The target was a Cupin 2 conserved barrel domain-containing protein from Candidatus Uhrbacteria.

Target sequence: MSTSIPQLQDAERLDLGGYTVYIVSATHARSEGYVELPPGKEMQRHHRSVEERLKQIEGDSVVTVFGNDGEPVVHELPRGAELNIPAVTEHIHANPYGKPSLTHWRFEGDIIDTLEEQRMLAKRLEEERST

Starting antibody Fv (heavy chain HC and light chain LC, each numbered sequentially): VH: QVQLTESGPGLVAPSQSLSITCTVSGFSLSYHLIHWVRQPPGKGLEWLVVIFSMGITMYNSALKSRLSISKDNSKSQVFLKMNSLQTDDTAMYYCARGGTMTYWGQGTTLTVSS VL: DIELTQSPATLSVTPGDSVSLSCRASQSVENYLHWYQQKSHESPRLLIKYANILESGIPSRFSGSGSGTDFTLSINSVETEDFGMYFCQQTQYFPLTFGGGTKLEIK

Predicted starting complex, target first:
């Protein structure tokens, strides 16, 4: 096995409507996990209150970062690529390719409320599918 | 530093509508969800509604036909409206931040009486 | 809706006693069960999240256990500041629901 991700076997999994977030660990000081983007899928444009550090693990992905003047900068993330997204920086993480993308994410700061919100959103989306 | 403060009319007559406001400070509504929870005098807690940081909502189905929630991130305010008030809507109304409701306001009392 | 049944309704103790409060869910909520304290004339205060994780700033004499349908809040050596109401809450299913509460009072 060229890449081992034993952390995924025990990670909390959240289905967020077309992509999956895995939470490996979360404290008020730091949190980390993974995001899986199926082919052709993208996350909603957003920003975080803490700097986000990405590393591409499987497949490829693209992160479009919007600076202070709103001009987009496209970062292609082939396997092994890393990217730091500054706090309060709008971005879109997408997989425009034909294979699933797995990206490691890490925050060095308090993102607990954001993770709590994602847990609750996953429950809401689950209820919408059953009705 | 994190603070939530509820404000409302205090006393209203039956059949009228309620509008109460949660004003927040020390954090941005762009990153945090807010719940409304009520507590009738001497009784337990009842969850009413949540508004997520991105504006998505989820209502308690028992009250959904009478409830509306909205927010204005730039004003740091969350608004709860409730129609067709009855005396059993008399309660303390709280707003709370976070999926596990880590921070609470002090509450505002609503009395529904003729 | 998930019903949370707390027992006992009232628990009278002397400071220094150790106590356990029960919360039972009408169906499994996994570990999405949280505990709050509410003292007279105060807002609720989060004590324990996800069944057994102690919230920052909460004294270590508080602990939580259980999963699924049966949960326990334990207070080792009750102090005078601990008297008040205790509520459990689940966040596994909407609507979010609270238990009816246990009143911890001085004997």
């Amino acid at each position: 096995m060229s890449t081992s991700i034993p952390q995924l076997q025990d990670a909390e999994r959240l289905d967020l409507g077309g992509y999956t977030v895995y939470i490996v660990s979360a404290t008020h000081a730091r949190s980390e996990g993974y995001v899986e983007l199926p082919p052709g899928k993208e996350m909603q444009r957003h920003h975080r209150s803490v700097e986000e550090r990405l590393k591409q693990i499987e497949g490829d992905s693209v992160v479009t970062v919007f600076g202070n003047d709103g001009e987009p900068v496209v970062h292609e993330l082939p396997r092994g690529a890393e990217l730091n997204i500054p706090a309060v920086t709008e971005h879109i993480h997408a997989n425009p390719y034909g294979k699933p993308s797995l990206t490691h994410w890490r925050f060095e700061g308090d993102i607990i409320d954001t993770l709590e919100e994602q847990r609750m959103l996953a429950k809401r989306l689950e209820e919408e599918r059953s009705t | 530093q994190v603070q939530l403060t509820e404000s409302g009319p205090g006393l209203v007559a039956p059949s009228q509508s309620l509008s109460i406001t949660c004003t927040v400070s020390g954090f941005s509504l762009s990153y945090h969800l807010i719940h409304w929870v009520r507590q009738p005098p001497g009784k337990g807690l009842e969850w009413l509604v949540v508004i997520f940081s991105m504006g998505i909502t989820m209502y308690n189905s028992a009250l959904k036909s009478r409830l509306s929630i909205s927010k204005d991130n730039s004003k740091s305010q969350v608004f709860l409206k409730m129609n067709s008030l009855q005396t059993d809507d008399t309660a303390m109304y709280y707003c709370a931040r976070g999926g596990t409701m880590t921070y609470w306001g002090q509450g505002t009392t609503l009395t529904v009486s003729s | 809706d998930i019903e949370l049944t707390q027992s006992p309704a009232t628990l009278s103790v002397t400071p220094g006693d150790s106590v356990s409060l029960s919360c039972r869910a009408s169906q499994s909520v996994e570990n999405y069960l949280h505990w709050y304290q509410q003292k007279s004339h105060e807002s609720p205060r989060l004590l324990i999240k996800y069944a057994n994780i102690l919230e920052s700033g909460i004294p270590s004499r508080f602990s939580g256990s259980g999963s699924g349908t049966d949960f326990t809040l334990s207070i080792n050596s009750v102090e005078t500041e601990d008297f008040g109401m205790y509520f459990c809450q689940q966040t596994q299913y909407f609507p979010l629901t609270f238990g009816g509460g246990t009143k911890l009072e001085i004997k």

All structures and changes in binding were computed predictions, and none was checked by experiment.

Introducing HC Val50Ala, Ser53Lys and Gly99Glu into the starting design, the first template, greatly decreased its predicted affinity. In CDR-H2, Val50 had rested against target Met120 and Ser53 had hydrogen-bonded to target Glu117, while Gly99 in CDR-H3 had grazed target Glu116 and Met120. The mutant could not be placed reliably. Long charged side chains may have crowded these sites, but no single mutation could be blamed.

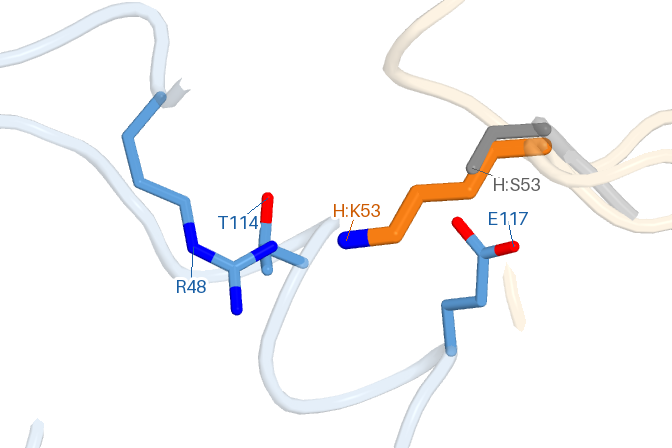
HC Ser53Lys laid onto the template's pose near target Arg48, Thr114 and Glu117, with the old side chain gray, the new one orange and target residues blue. Each close-up shows one of several predicted models, with close polar atoms joined by dashes; only those that persist from model to model count as bonds in the text.

The LC Phe94Trp mutant's predicted binding paralleled the template's. This CDR-L3 phenylalanine lay against the target's helix at Met120, Lys123, Arg124 and Glu127. Tryptophan kept all but Lys123 and gave up a backbone hydrogen bond to Glu127. The site apparently accepted a larger aromatic ring without rewarding it, so phenylalanine stayed.

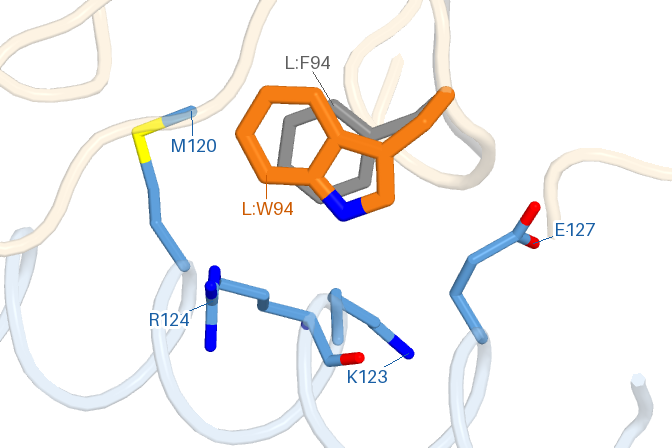
LC Phe94Trp with target Met120, Lys123, Arg124 and Glu127.

For HC Phe52Tyr, the computed comparison with the template came out far worse. Phe52 in CDR-H2 had nestled among target Glu117, Met120, Leu121 and Arg124, and the mutant had no dependable pose. Since only a hydroxyl was added, the site probably lacked either room for it or a partner to repay its burial.

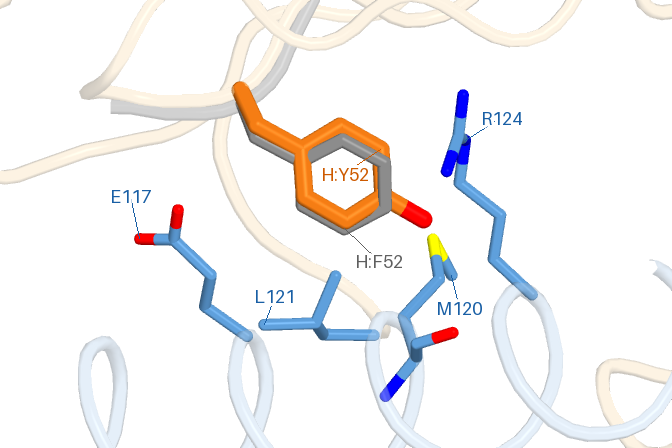
HC Phe52Tyr laid onto the template's pose among target Glu117, Met120, Leu121 and Arg124.

LC Tyr50Asn, Phe94Gln and Leu96Val were predicted to make a much looser binder. Tyr50 in CDR-L2 had leaned on target Arg119, whereas asparagine made no lasting contact. In CDR-L3, Gln94 only skimmed target Met120 and Glu127, and Val96 lost leucine's faint touch on Met120. Together, the smaller side chains probably left too little nonpolar surface against the helix.

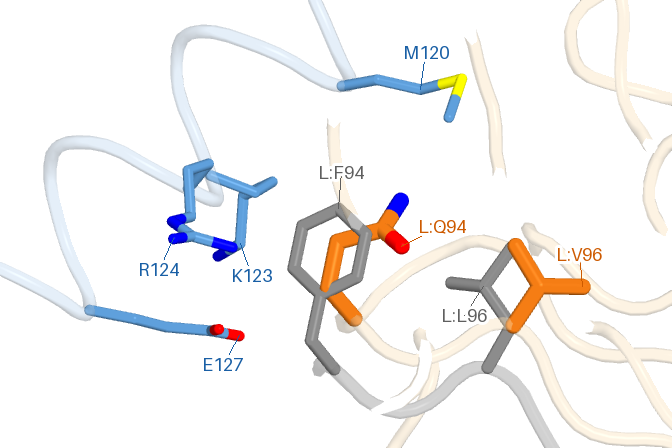
LC Phe94Gln and Leu96Val with target Met120, Lys123, Arg124 and Glu127.

Modelled in complex with the target, the HC Ile56Tyr, Met58Trp and Thr100Arg mutant was seemingly a weaker binder. In CDR-H2, both positions kept their contact with target Arg124, and Tyr56 added packing on target Leu121 and hydrogen bonds to Arg124 and Glu128. In CDR-H3, Arg100 added a salt bridge to its predecessor's packing on target Glu116. However, HC Phe52, LC Tyr32 and LC Tyr50 lost contacts with target Arg124, Glu12 and Arg119, respectively. The extra bulk may have disturbed the surrounding fit.

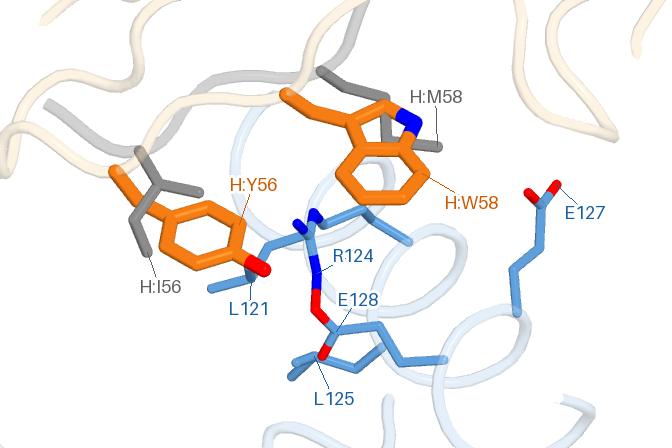
HC Ile56Tyr and Met58Trp with target Leu121, Arg124, Leu125, Glu127 and Glu128.

Introducing HC Tyr31Asp, Leu33Gln and Arg97Ile sharply lowered the predicted affinity. In CDR-H1, Tyr31 had covered the target's loop from His47 to Ser49, hydrogen-bonding to His47, and Leu33 had pressed against target Glu117. Arg97 in CDR-H3 had formed a salt bridge with target Asp113. With all three replaced, no convincing complex emerged, and their separate effects remained unknown.

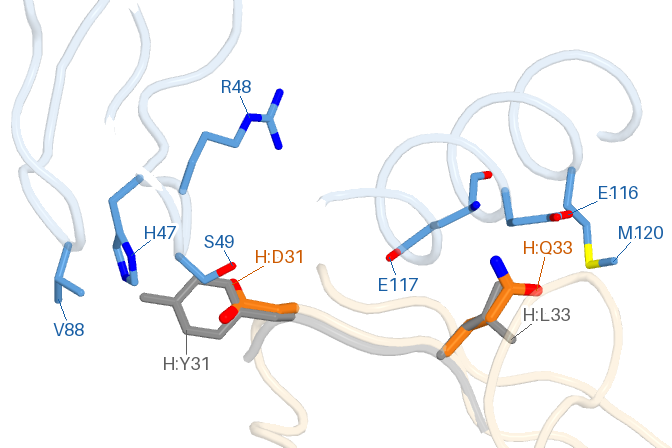
HC Tyr31Asp and Leu33Gln laid onto the template's pose near target His47, Arg48, Ser49, Val88, Glu116, Glu117 and Met120.

The HC Ser53Thr mutant outperformed the template in predicted binding. Threonine retained serine's backbone and side-chain hydrogen bonds to target Glu117 and also packed against that residue. Its extra methyl group probably improved the fit while leaving the hydroxyl in place. This mutant became the template.

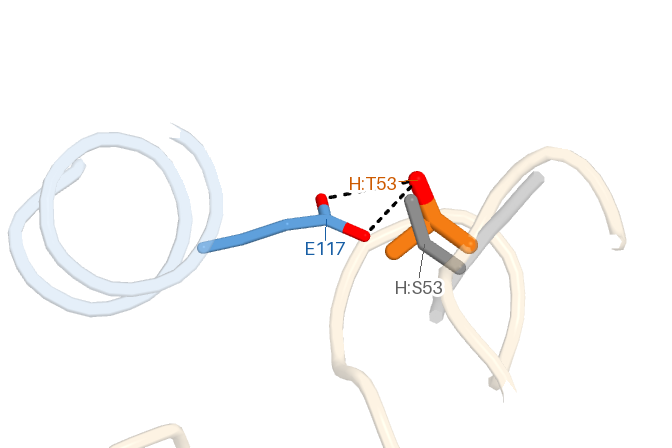
HC Ser53Thr with target Glu117.

With HC Tyr31Gly, Met58Ile and Thr100Ser, the prediction was far worse than for the new template. Gly31 merely brushed target His47 and Thr114, giving up tyrosine's cover of the loop, although HC Ser30 picked up a hydrogen bond to His47. Ile58 still touched target Arg124. Ser100 kept the hydrogen bonds that threonine made to target Glu116 in this template, but not its packing. Removing the tyrosine ring was the most obvious structural loss.

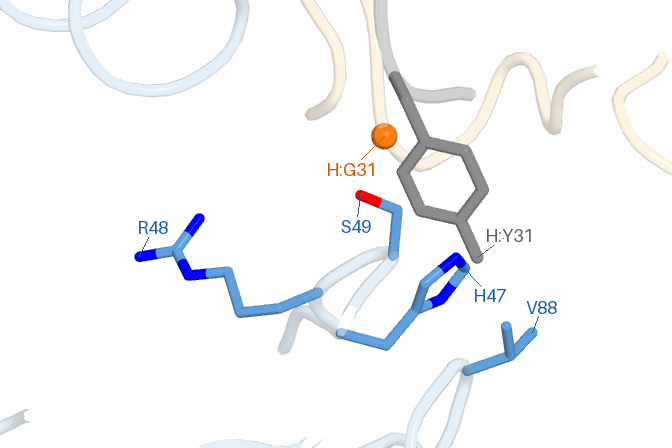
HC Tyr31Gly with target His47, Arg48, Ser49 and Val88.

HC Met58Ile and Thr100Ser, combined with LC Tyr32Asp, were predicted to make a tighter binder. The two HC residues behaved as in the previous mutant. In CDR-L1, Asp32 replaced tyrosine's packing on target Lys123 with a salt bridge, and LC Glu30 paired with the same lysine. Charge complementarity plausibly helped, although no mutation was tested alone. The shared HC mutations also pointed to Tyr31Gly as the likely liability in the previous mutant. All three mutations entered the template.

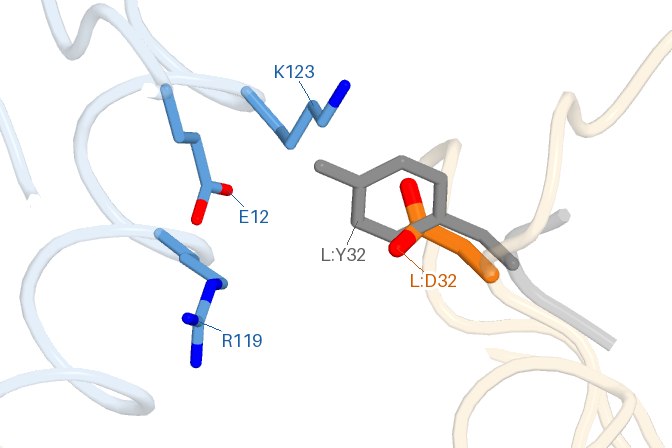
LC Tyr32Asp with target Glu12, Arg119 and Lys123.

The modelled HC Arg97Thr mutant appeared to bind more weakly than the template. Threonine, short and neutral, could not replace arginine's salt bridge to target Asp113 and made no stable contact. The bridge from LC Glu30 to target Lys123 also disappeared. The result suggested that Asp113 needed a long, positively charged partner.

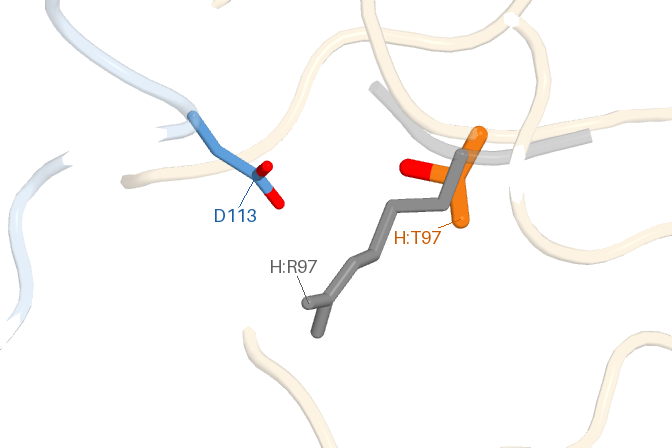
HC Arg97Thr with target Asp113.

Introducing LC Glu30Lys left the predicted affinity essentially unchanged. This charge reversal in CDR-L1 removed the salt bridge to target Lys123, and the new lysine found no regular partner. LC Gln92 lost its hydrogen bond to Lys123, while the backbone of LC Thr91 gained one. The Glu30 bridge therefore seemed dispensable, perhaps because LC Asp32 still paired with Lys123. The template kept glutamate.

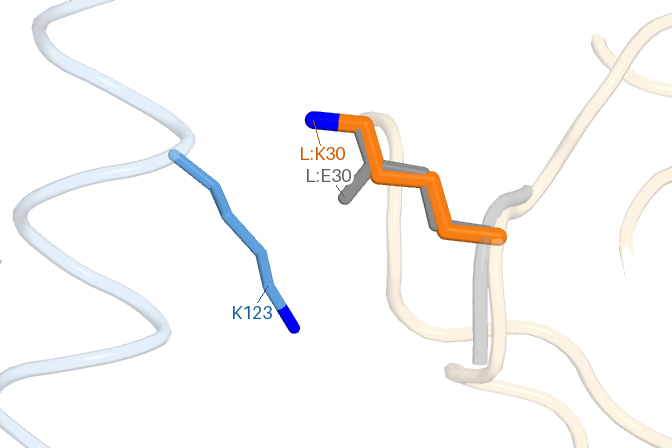
LC Glu30Lys with target Lys123.

The mutant carrying HC Tyr31Ile, HC Ile58Phe and LC Phe94Ile greatly underperformed the template in predicted binding. It removed the rings that had lain on the target's His47 loop and on target Met120 and Arg124, and put a new ring where Ile58 had met Arg124. No trustworthy pose was found. Hydrophobicity alone apparently could not replace shape, though the responsible position was unclear.

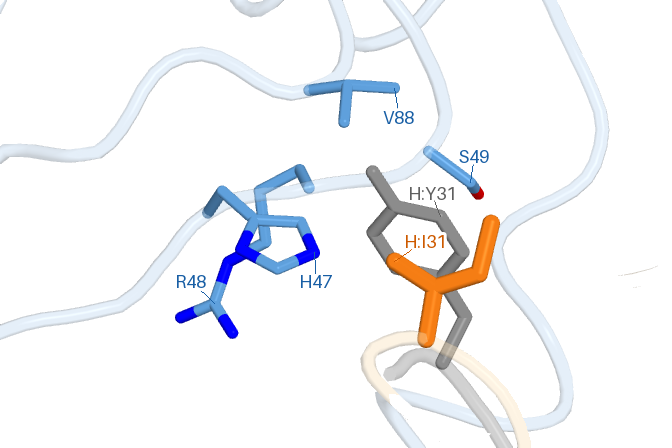
HC Tyr31Ile near target His47, Arg48, Ser49 and Val88.

For LC Phe94Glu, the computed outcome was worse than the template's. Glutamate formed a salt bridge with target Arg124 but lost phenylalanine's packing on Met120 and Arg124 and its backbone hydrogen bond to Glu127. Given that tryptophan had been tolerated, a broad aromatic surface seemed more valuable here than an opposite charge.

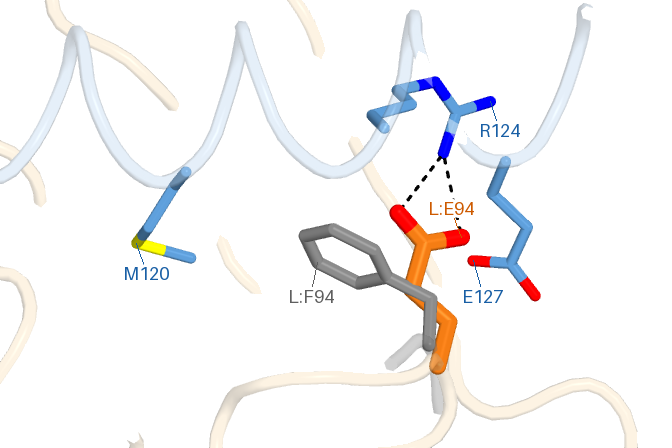
LC Phe94Glu with target Met120, Arg124 and Glu127.

HC Ile58Tyr, Arg97Ser and Gly99Lys were expected to make a far looser binder. In the template, these positions had supplied packing on target Arg124, the salt bridge to Asp113 and a backbone hydrogen bond to Glu116. The mutant settled into no reliable pose. Losing Arg97 probably contributed, as it had alone, and the larger residues at 58 and 99 may have added crowding.

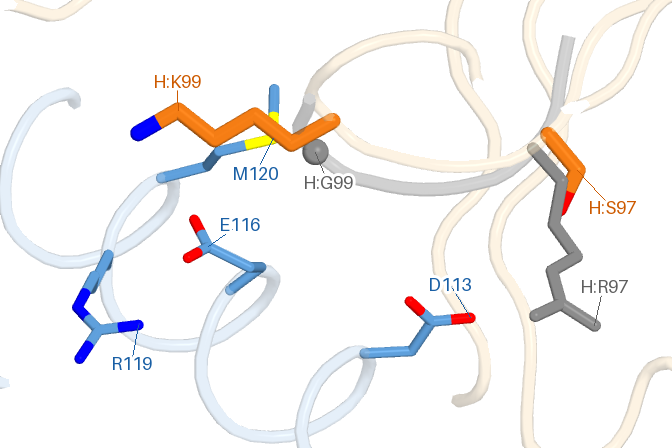
HC Gly99Lys and Arg97Ser laid onto the template's pose near target Asp113, Glu116, Arg119 and Met120.

In its modelled complex, the LC Tyr93Asn mutant was seemingly no different as a binder. The CDR-L3 tyrosine had hardly reached target Glu127, whereas asparagine packed against it and formed a hydrogen bond. LC Phe94 also gained packing there. These added contacts did not explain the unchanged outcome, and the mutation was not retained.

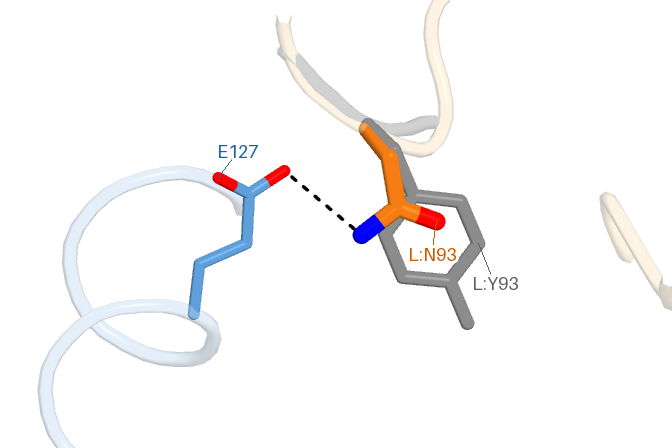
LC Tyr93Asn with target Glu127.

The best design overall carried HC Ser53Thr, Met58Ile and Thr100Ser together with LC Tyr32Asp. It had a confidently modelled interface and was predicted to bind better than the starting design.

Final sequence: VH: QVQLTESGPGLVAPSQSLSITCTVSGFSLSYHLIHWVRQPPGKGLEWLVVIFTMGITIYNSALKSRLSISKDNSKSQVFLKMNSLQTDDTAMYYCARGGSMTYWGQGTTLTVSS VL: DIELTQSPATLSVTPGDSVSLSCRASQSVENDLHWYQQKSHESPRLLIKYANILESGIPSRFSGSGSGTDFTLSINSVETEDFGMYFCQQTQYFPLTFGGGTKLEIK

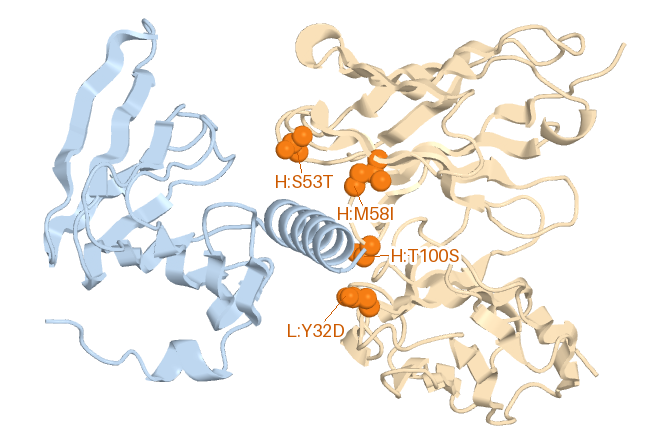
The whole final complex, with the target pale blue, the binder pale orange and side chains that differ from the start as orange spheres.

The predictions favored a binder that followed the target's helix from Asp113 to Glu127 and also covered the His47 loop. Around target Met120 and Arg124, they favored phenylalanine at HC 52 and an aromatic ring at LC 94. Target Asp113 was best served by arginine at HC 97, and Glu117 by threonine at HC 53. Less directly, from combined mutations, they supported tyrosine at HC 31 for the loop, aspartate at LC 32 for target Lys123, and a small hydroxyl side chain at HC 100 for Glu116. LC 30 and LC 93 tolerated the changes tried.

The predictions argued against adding a hydroxyl to HC Phe52, removing HC Arg97, or trading the LC 94 ring for a charge. Aromatic residues at HC 58 and charged replacements for HC Gly99 also fared poorly, though only in combinations. Overall, they favored preserving the close aromatic fit and refining the polar contacts around it, since a new salt bridge or hydrogen bond did not by itself ensure stronger predicted binding.